Our target is an HxlR-family transcriptional regulator from Methanobrevibacter, or possibly one domain of it. The site is a stretch of beta strands with the loops and helices beside them, where hydrophobic side chains lie among charged ones. The binder is a nanobody.

Here is the target: MNTYSKCPIDLVVRLFKKKWVIEILRDLFFGKSRFSEFKQGKPNLSNKVLSNCLKAMEKDGLIKRISDRYERDVEYILTKKGQALNKIVYELAMFSIDEDLGDTKFNEETKGKMKRSFKDKLLFK

And here is the starting nanobody: DVQLQASGGGSVQAGGSLRLSCVASQNIETIELMGWYRQVPGSQRERVALISRVRIYYAGSVEGRFTISRDNAKNSIYLQMNNLKPEDSAVYYCRANEGREYWGQGTQVTVSS

Modelled complex:
Amino acid sequence: MNTYSKCPIDLVVRLFKKKWVIEILRDLFFGKSRFSEFKQGKPNLSNKVLSNCLKAMEKDGLIKRISDRYERDVEYILTKKGQALNKIVYELAMFSIDEDLGDTKFNEETKGKMKRSFKDKLLFK
Amino acid sequence: DVQLQASGGGSVQAGGSLRLSCVASQNIETIELMGWYRQVPGSQRERVALISRVRIYYAGSVEGRFTISRDNAKNSIYLQMNNLKPEDSAVYYCRANEGREYWGQGTQVTVSS
């Protein structure tokens, strides 16, 4: 028998269990597509860990690796399945902003600007 | 094989606009990835903008100024370049990936200060 329930929530949680998956998804939704771009702002993310994360995301069908024959212009792009996670990532951001999860309390004007930025990148048109 | 023909380059003053076109020899609806790259002599190619079946990606340096689009009926993609800066000067190449990667010839963009 399978050891996991048929609950849809349990099934989707497996996609996020590997470290960095959510952060890489955010980066993809913000228009990054290159290995070096995913490393930016993540000083604790080693090349090996990032490579393994991208491979796992590809195996799960969230991204596709597109390269040329010389491996010079390698791009990681969202699949249709990966794109469909946009609303989940958006709601994670909304929860974090509304509940002041960061170390700094933001005023309502700043929160409004942050929410507009996430809406534009994750829910565009 | 996919053949790509890029055009629309030229010379403009800083702050100006140009629109690049790339015509493909086949139906682009099924192409996994198309886009624009640019190269200055002596440097590696730089990604500018990509369009897949599901999403558009921009280099940070052009976001908000450049817009990639496609017209499936004309088998074409476009790059609308606004508020051009001298650092945007380069040869712009069109890329398509359909099982393997294809490149157009290139079109020169020159932005004077």

Numbering runs sequentially along each chain, with no antibody scheme. All the structures and binding outcomes here are computed, and none is measured.

At the start, Leu33 in the binder's CDR1 rests on target Ile66, Glu75 and Ile77. In CDR2, Val54, Arg55 and Tyr57 gather around target Leu78, while CDR3 reaches target Asp68 and Asp73. Each design makes replacements in the best binder so far, which we call the incumbent.

We begin with Ile56Ser/Arg95Lys, which is strongly favored by the calculation. In CDR3, Arg95 hydrogen-bonds to the backbone of target Asp73, whereas lysine forms a salt bridge with its side chain. In CDR2, Ile56 has no steady contact and serine only grazes target Gly31, but the binder's neighboring Tyr58 gains a backbone-to-backbone hydrogen bond with that glycine. Either the charge pairing or a better-seated loop could account for the gain. Both replacements pass into the new incumbent.

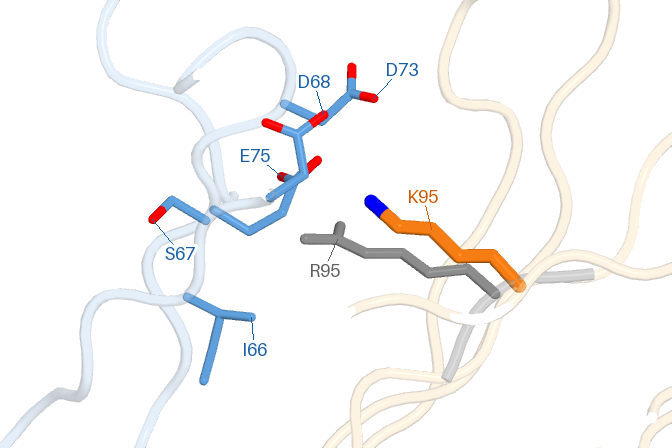
Arg95Lys near target Asp68, Asp73 and Glu75, with the old side chain gray, the new one orange and target residues blue. Dashes in these pictures mark polar contacts in a single prediction; a bond that most other predictions lack is treated as absent in the text.

Ser52Ala/Ala59Glu, in CDR2, underperforms badly in silico. Position 52 just brushes target Ile77 with either side chain. Ala59 lightly touches target Glu37, so glutamate there brings two negative charges together, a plausible cause of the decline. The bond from binder Tyr58 to target Gly31 also disappears. We keep the incumbent.

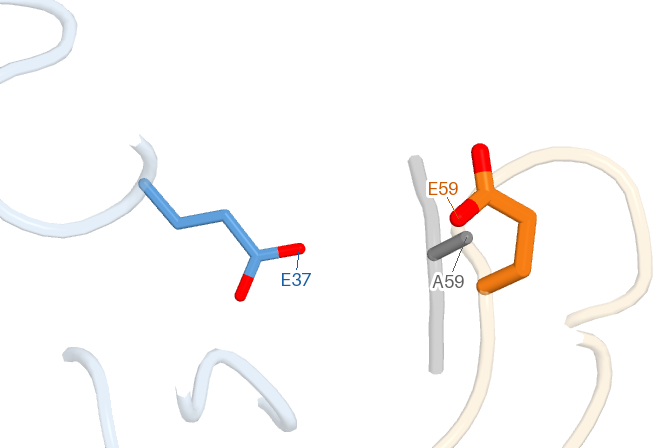
Ala59Glu beside target Glu37.

Next comes Leu33Thr/Ser56Gly/Tyr57Asn, far inferior by the score. The model cannot place this binder reliably, so we reason from what is removed. Leu33 supplies nonpolar contact with the target's strands. Tyr57 lies against target Gly31, Ser33 and Ile77 and hydrogen-bonds to the backbone of Leu78. Smaller polar residues probably cover these surfaces poorly, and glycine may loosen CDR2.

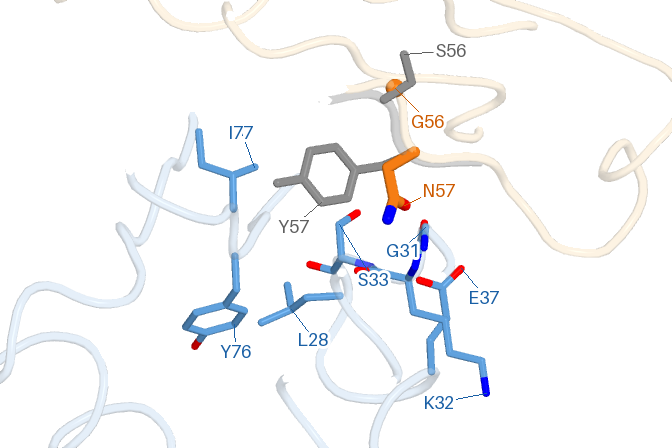
Tyr57Asn and Ser56Gly laid onto the earlier pose, near target Gly31, Ser33 and Ile77.

Arg55Asp/Tyr57Phe/Tyr58Phe is heavily disfavored by the calculation, and no dependable pose emerges. In the incumbent, Arg55 hydrogen-bonds to target Gln83 and the backbones of Phe29 and Lys121. Aspartate is shorter and opposite in charge, and both tyrosines lose their hydroxyls, so we cannot apportion the blame.

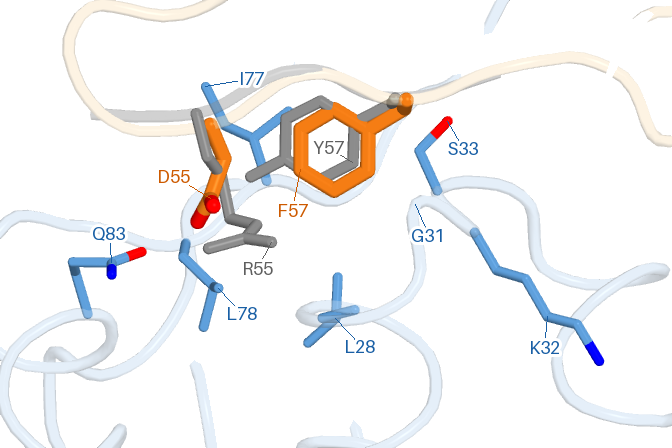
Tyr57Phe and Arg55Asp superimposed on the earlier pose, with target Gly31, Leu78 and Gln83.

With Ser56Leu/Tyr57Phe, the design falls far below the incumbent by the score, and its placement is uncertain. Phenylalanine keeps the ring but has no hydroxyl to offer the backbone of target Leu78. That suggests the hydrogen bond matters, although a bulky leucine at binder position 56 could also be responsible.

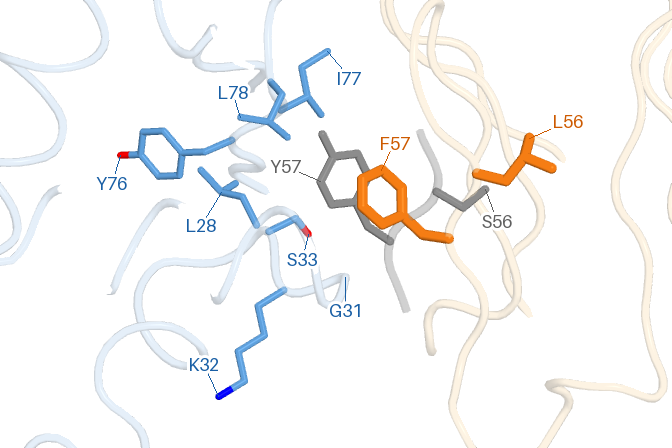
Tyr57Phe and Ser56Leu with target Gly31, Ile77 and Leu78.

Leu50Asn/Arg100Phe greatly underperforms in silico. In the incumbent, CDR2's Leu50 leans on target Glu75, and CDR3's Arg100 sits close to another positive charge, target Arg69. Removing that repulsion looks helpful on paper, so the old contacts don't readily explain the result, and there is no trustworthy new pose to inspect.

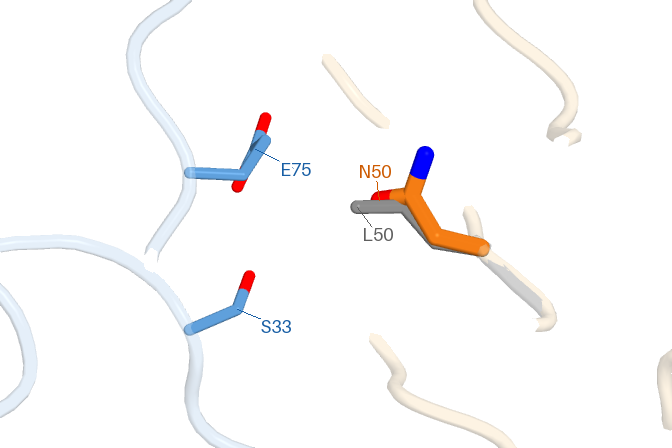
Leu50Asn laid onto the earlier pose, beside target Ser33 and Glu75.

For Ser52Tyr/Val54Ile/Tyr57Thr, the result is much inferior by the score, with no settled binding geometry. Val54 normally nestles against target Leu78, Lys80 and Gln83, while Ser52 skims target Ile77. Enlarging both may crowd the interface, and threonine is unlikely to span the surface that Tyr57 covers.

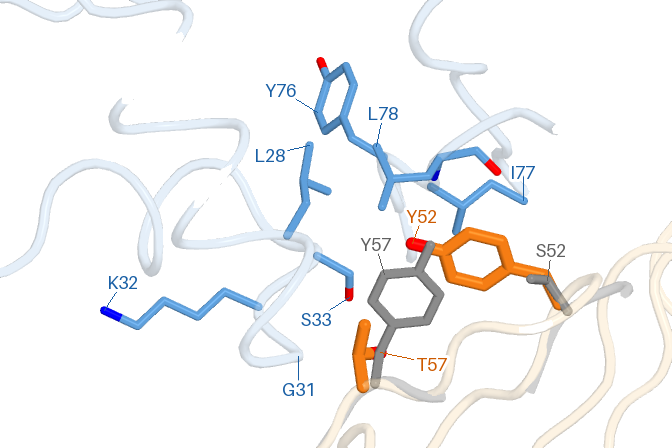
Tyr57Thr and Ser52Tyr overlaid on the earlier pose, near target Gly31, Ser33 and Ile77.

Now take Arg53Asn/Arg55Ala, which outperforms the incumbent in silico. Position 53 in CDR2 has no steady contact before or after. At 55, the arginine's hydrogen bonds and its packing against target Phe29 and Leu78 give way to a faint touch on Leu78 and Gln83. Lost contacts don't explain a gain, but perhaps confining a long, charged side chain costs more than it returns. We carry both replacements forward.

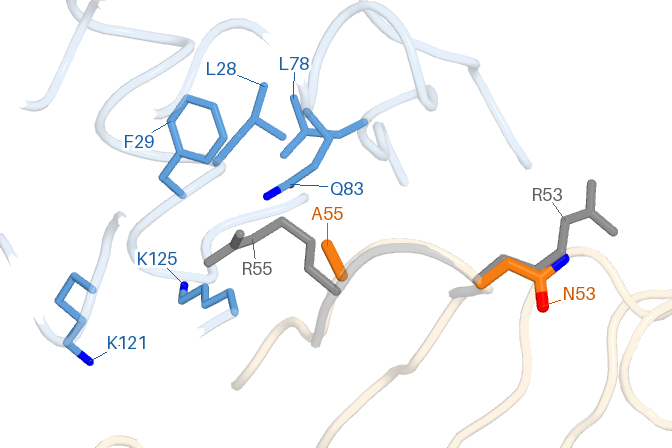
Arg55Ala and Arg53Asn with target Phe29, Leu78, Gln83 and Lys121.

Ser56Ile/Glu98Asp is sharply disfavored by the calculation. Either residue at 56 only grazes target Gly31, and neither acid at 98, in CDR3, has a steady partner. The binder even gains hydrogen bonds to target Glu75 and the Ser67 backbone, so the contacts leave this unexplained. As in our first design, the version with Ser56 fares better, but neither comparison isolates it.

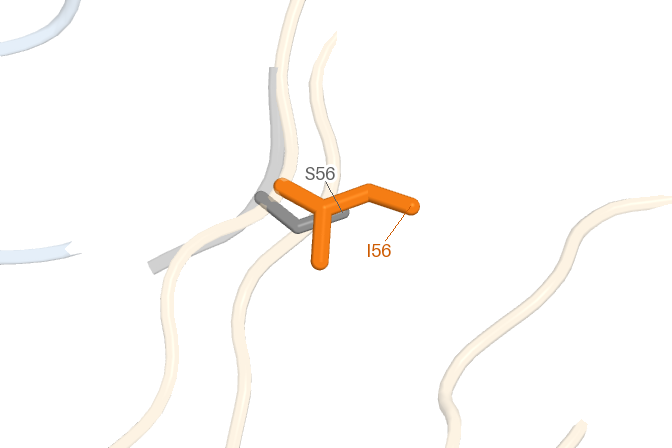
Ser56Ile, with no target residue close enough to be drawn.

In CDR3, Arg100Tyr/Glu101Phe underperforms by a wide margin in silico and cannot be placed with confidence. Glu101 lies against the like-charged target Asp68, but it also forms a salt bridge with target Arg69. Two aromatic rings give up that pairing and probably suit this charged loop poorly.

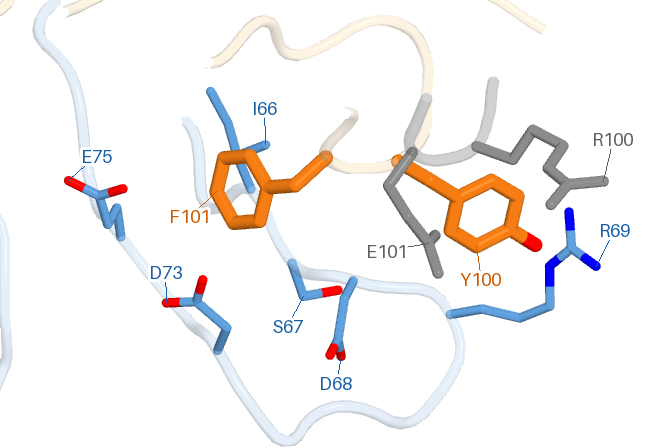
Glu101Phe and Arg100Tyr near target Asp68, Arg69 and Asp73.

Tyr57Glu/Lys95Arg proves far inferior by the score, and the pose is unresolved. Glutamate puts a charge where a ring covers target Gly31 and Ile77, while arginine takes the place of the lysine paired with target Asp73. Either could hurt, though the starting binder holds a pose with Arg95, which casts more suspicion on position 57.

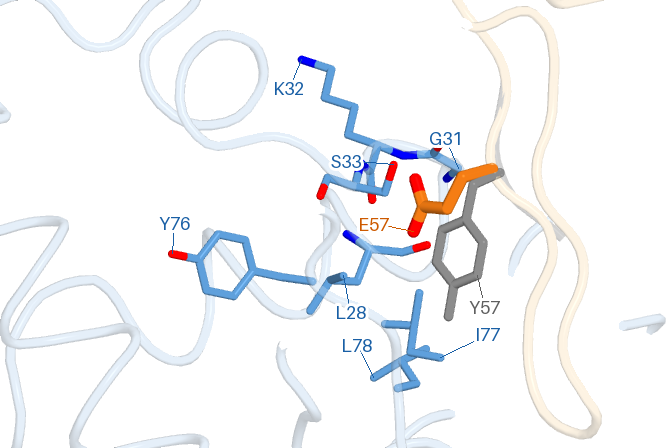
Tyr57Glu laid onto the earlier pose, among target Gly31, Ser33, Ile77 and Leu78.

Ala55Gly/Tyr58Ala/Asn97Tyr is strongly disfavored by the calculation, which finds no reliable arrangement for the pair. Ala55 has little contact to lose. Tyr58 bonds to target Gly31 through its backbone, which alanine retains, though the ring may help position it. In CDR3, tyrosine may be too large where Asn97 meets target Ile66.

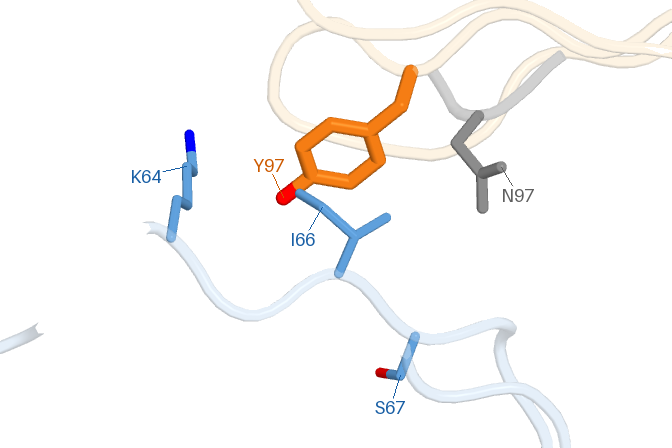
Asn97Tyr with target Lys64, Ile66 and Ser67.

Tyr57Trp/Arg100Lys underperforms severely in silico, leaving no credible pose. Lysine preserves the positive charge near target Arg69, so it seems the milder replacement. Tryptophan is aromatic, but its larger ring and differently placed donor may fail to reproduce tyrosine's fit and its bond to target Leu78.

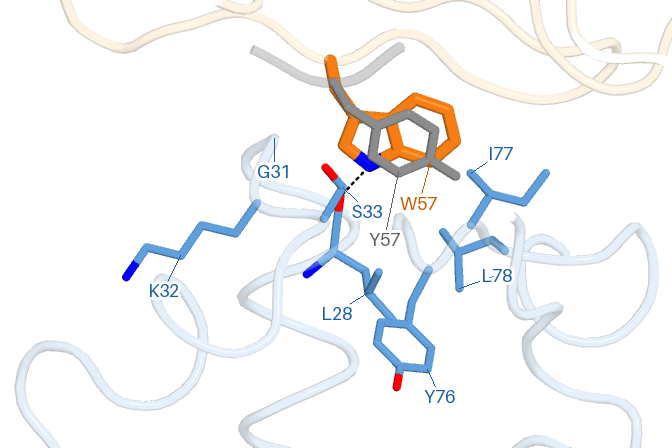
Tyr57Trp among target Leu28, Gly31, Ile77 and Leu78.

We turn to Tyr58His/Asn97Asp, which is much inferior by the score and has no well-defined placement. Aspartate keeps roughly the shape of the asparagine against target Ile66, but adds a negative charge near an acidic loop. Histidine might disturb the backbone bond to target Gly31. Both explanations remain conjecture.

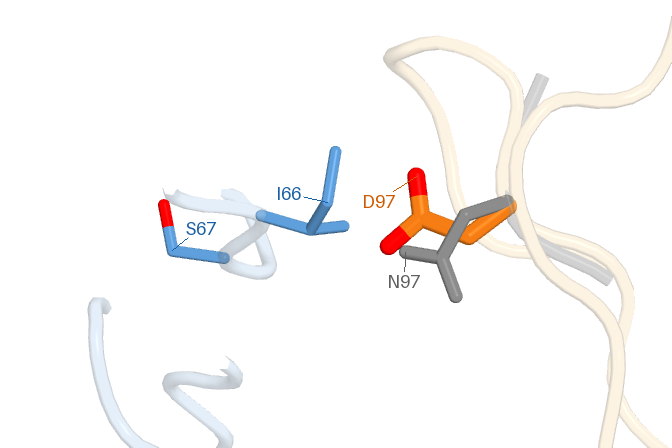
Asn97Asp superimposed on the earlier pose, beside target Ile66 and Ser67.

Leu50His/Val54Asn is heavily disfavored by the calculation, and the binder shifts. Where Leu50 touches target Glu75, histidine instead bonds to the backbone of target Gly31. Asn54 keeps only Gln83 among valine's target partners. Binder Tyr57, though unchanged, loses its hold on target Ser33, Ile77 and Leu78, which may be the real cost of the shift.

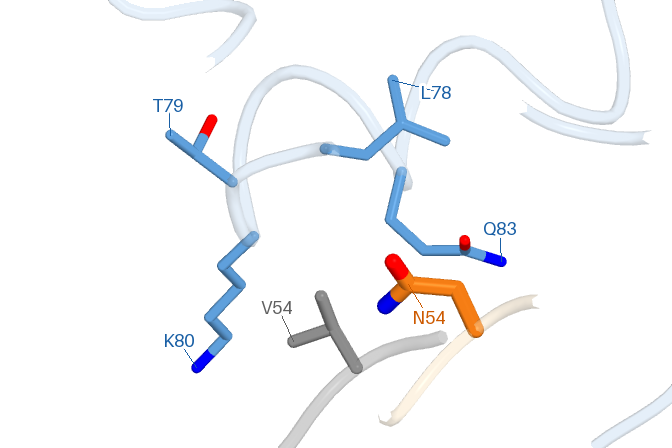
Val54Asn with target Leu78, Thr79, Lys80 and Gln83.

Tyr57Asp/Arg100Pro greatly underperforms the incumbent in silico, with no convincing pose. Aspartate is probably too short and too charged to stand in for the ring against target Gly31 and Ile77. Proline removes the like charge near target Arg69, but may also distort CDR3.

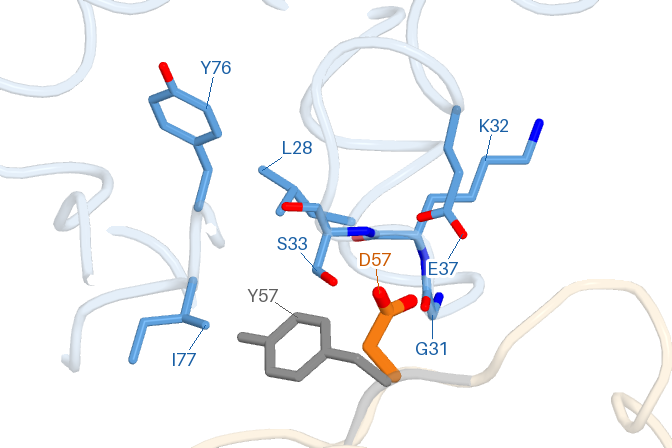
Tyr57Asp overlaid on the earlier pose, near target Gly31, Ser33, Glu37 and Ile77.

Glu32Tyr/Ser56Gly/Tyr58Leu comes out far inferior by the score, and its position on the target is unclear. In CDR1, tyrosine cannot keep the salt bridge from Glu32 to target Lys64. The other replacements flank binder Tyr57 and could unsettle the segment lying along target Gly31.

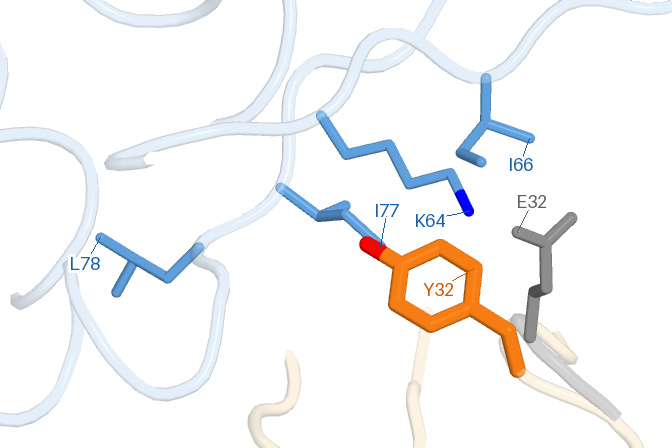
Glu32Tyr laid onto the earlier pose, near target Lys64, Ile66 and Ile77.

Leu50Ser/Asn53Asp/Ala55Gly is favored by the calculation. Leucine merely rests against target Glu75, whereas serine hydrogen-bonds to it, plausibly a better match for a carboxylate. Asp53, like the asparagine, has no steady contact, and Gly55 gives up alanine's light touch. Elsewhere, binder Tyr37 gains a hydrogen bond to target Asp73, and binder Tyr57 and Arg100 now lie against target Leu28 and Arg69, respectively. No one replacement can claim the credit, and all three are kept.

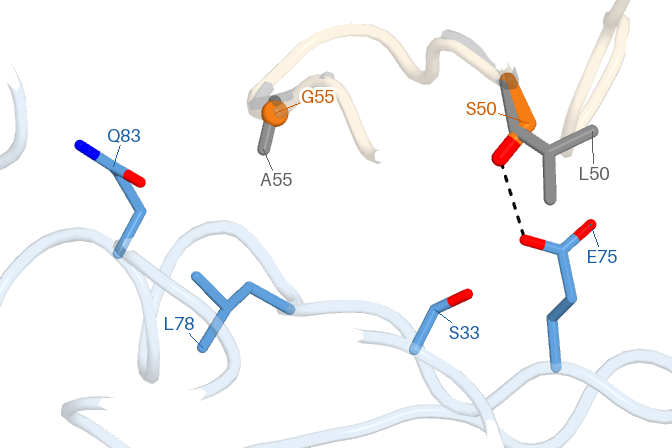
Leu50Ser and Ala55Gly with target Ser33, Glu75, Leu78 and Gln83.

That design is the best overall, far superior to the start by the score, and its interface is predicted with confidence. Relative to the start, it carries Leu50Ser/Arg53Asp/Arg55Gly/Ile56Ser/Arg95Lys.

Here is its sequence: DVQLQASGGGSVQAGGSLRLSCVASQNIETIELMGWYRQVPGSQRERVASISDVGSYYAGSVEGRFTISRDNAKNSIYLQMNNLKPEDSAVYYCKANEGREYWGQGTQVTVSS

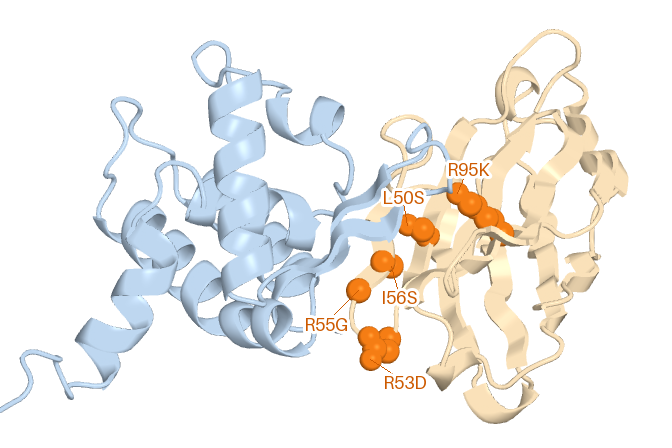
The whole final complex, with the target pale blue, the binder pale orange and side chains that differ from the start as orange spheres.

So what does this target want from a binder? The predictions favor tyrosine at 57, covering target Leu28, Gly31, Ser33 and Ile77 and bonding to the Leu78 backbone. Every design that replaces it or the neighboring Tyr58 fares far worse, though always with other replacements present. They also favor keeping nonpolar side chains at binder positions 33 and 54, leucine over the strands and valine beside target Leu78.

Around that core, the favored designs offer complementary polar partners. Naming the binder's residue first, Glu32 pairs with Lys64, Lys95 with Asp68 and Asp73, and Glu101 with Arg69, while neutral Asn97 meets Ile66 and Asp68. The framework contributes too, through Tyr37 with Asp73, Arg47 with Glu37 and Glu75, and Glu63 with Lys121. In CDR2, the predictions favor a combination of serines at 50 and 56, a small residue at 55, and asparagine or aspartate at 53. Polarity alone is no guarantee at 50, since the designs with asparagine or histidine there fall well behind.

As far as grouped replacements can tell us, the predictions favor avoiding an acid at binder position 59 beside target Glu37, bulky hydrophobic residues at binder position 56, and aromatic rings in place of the binder's salt-bridging glutamates.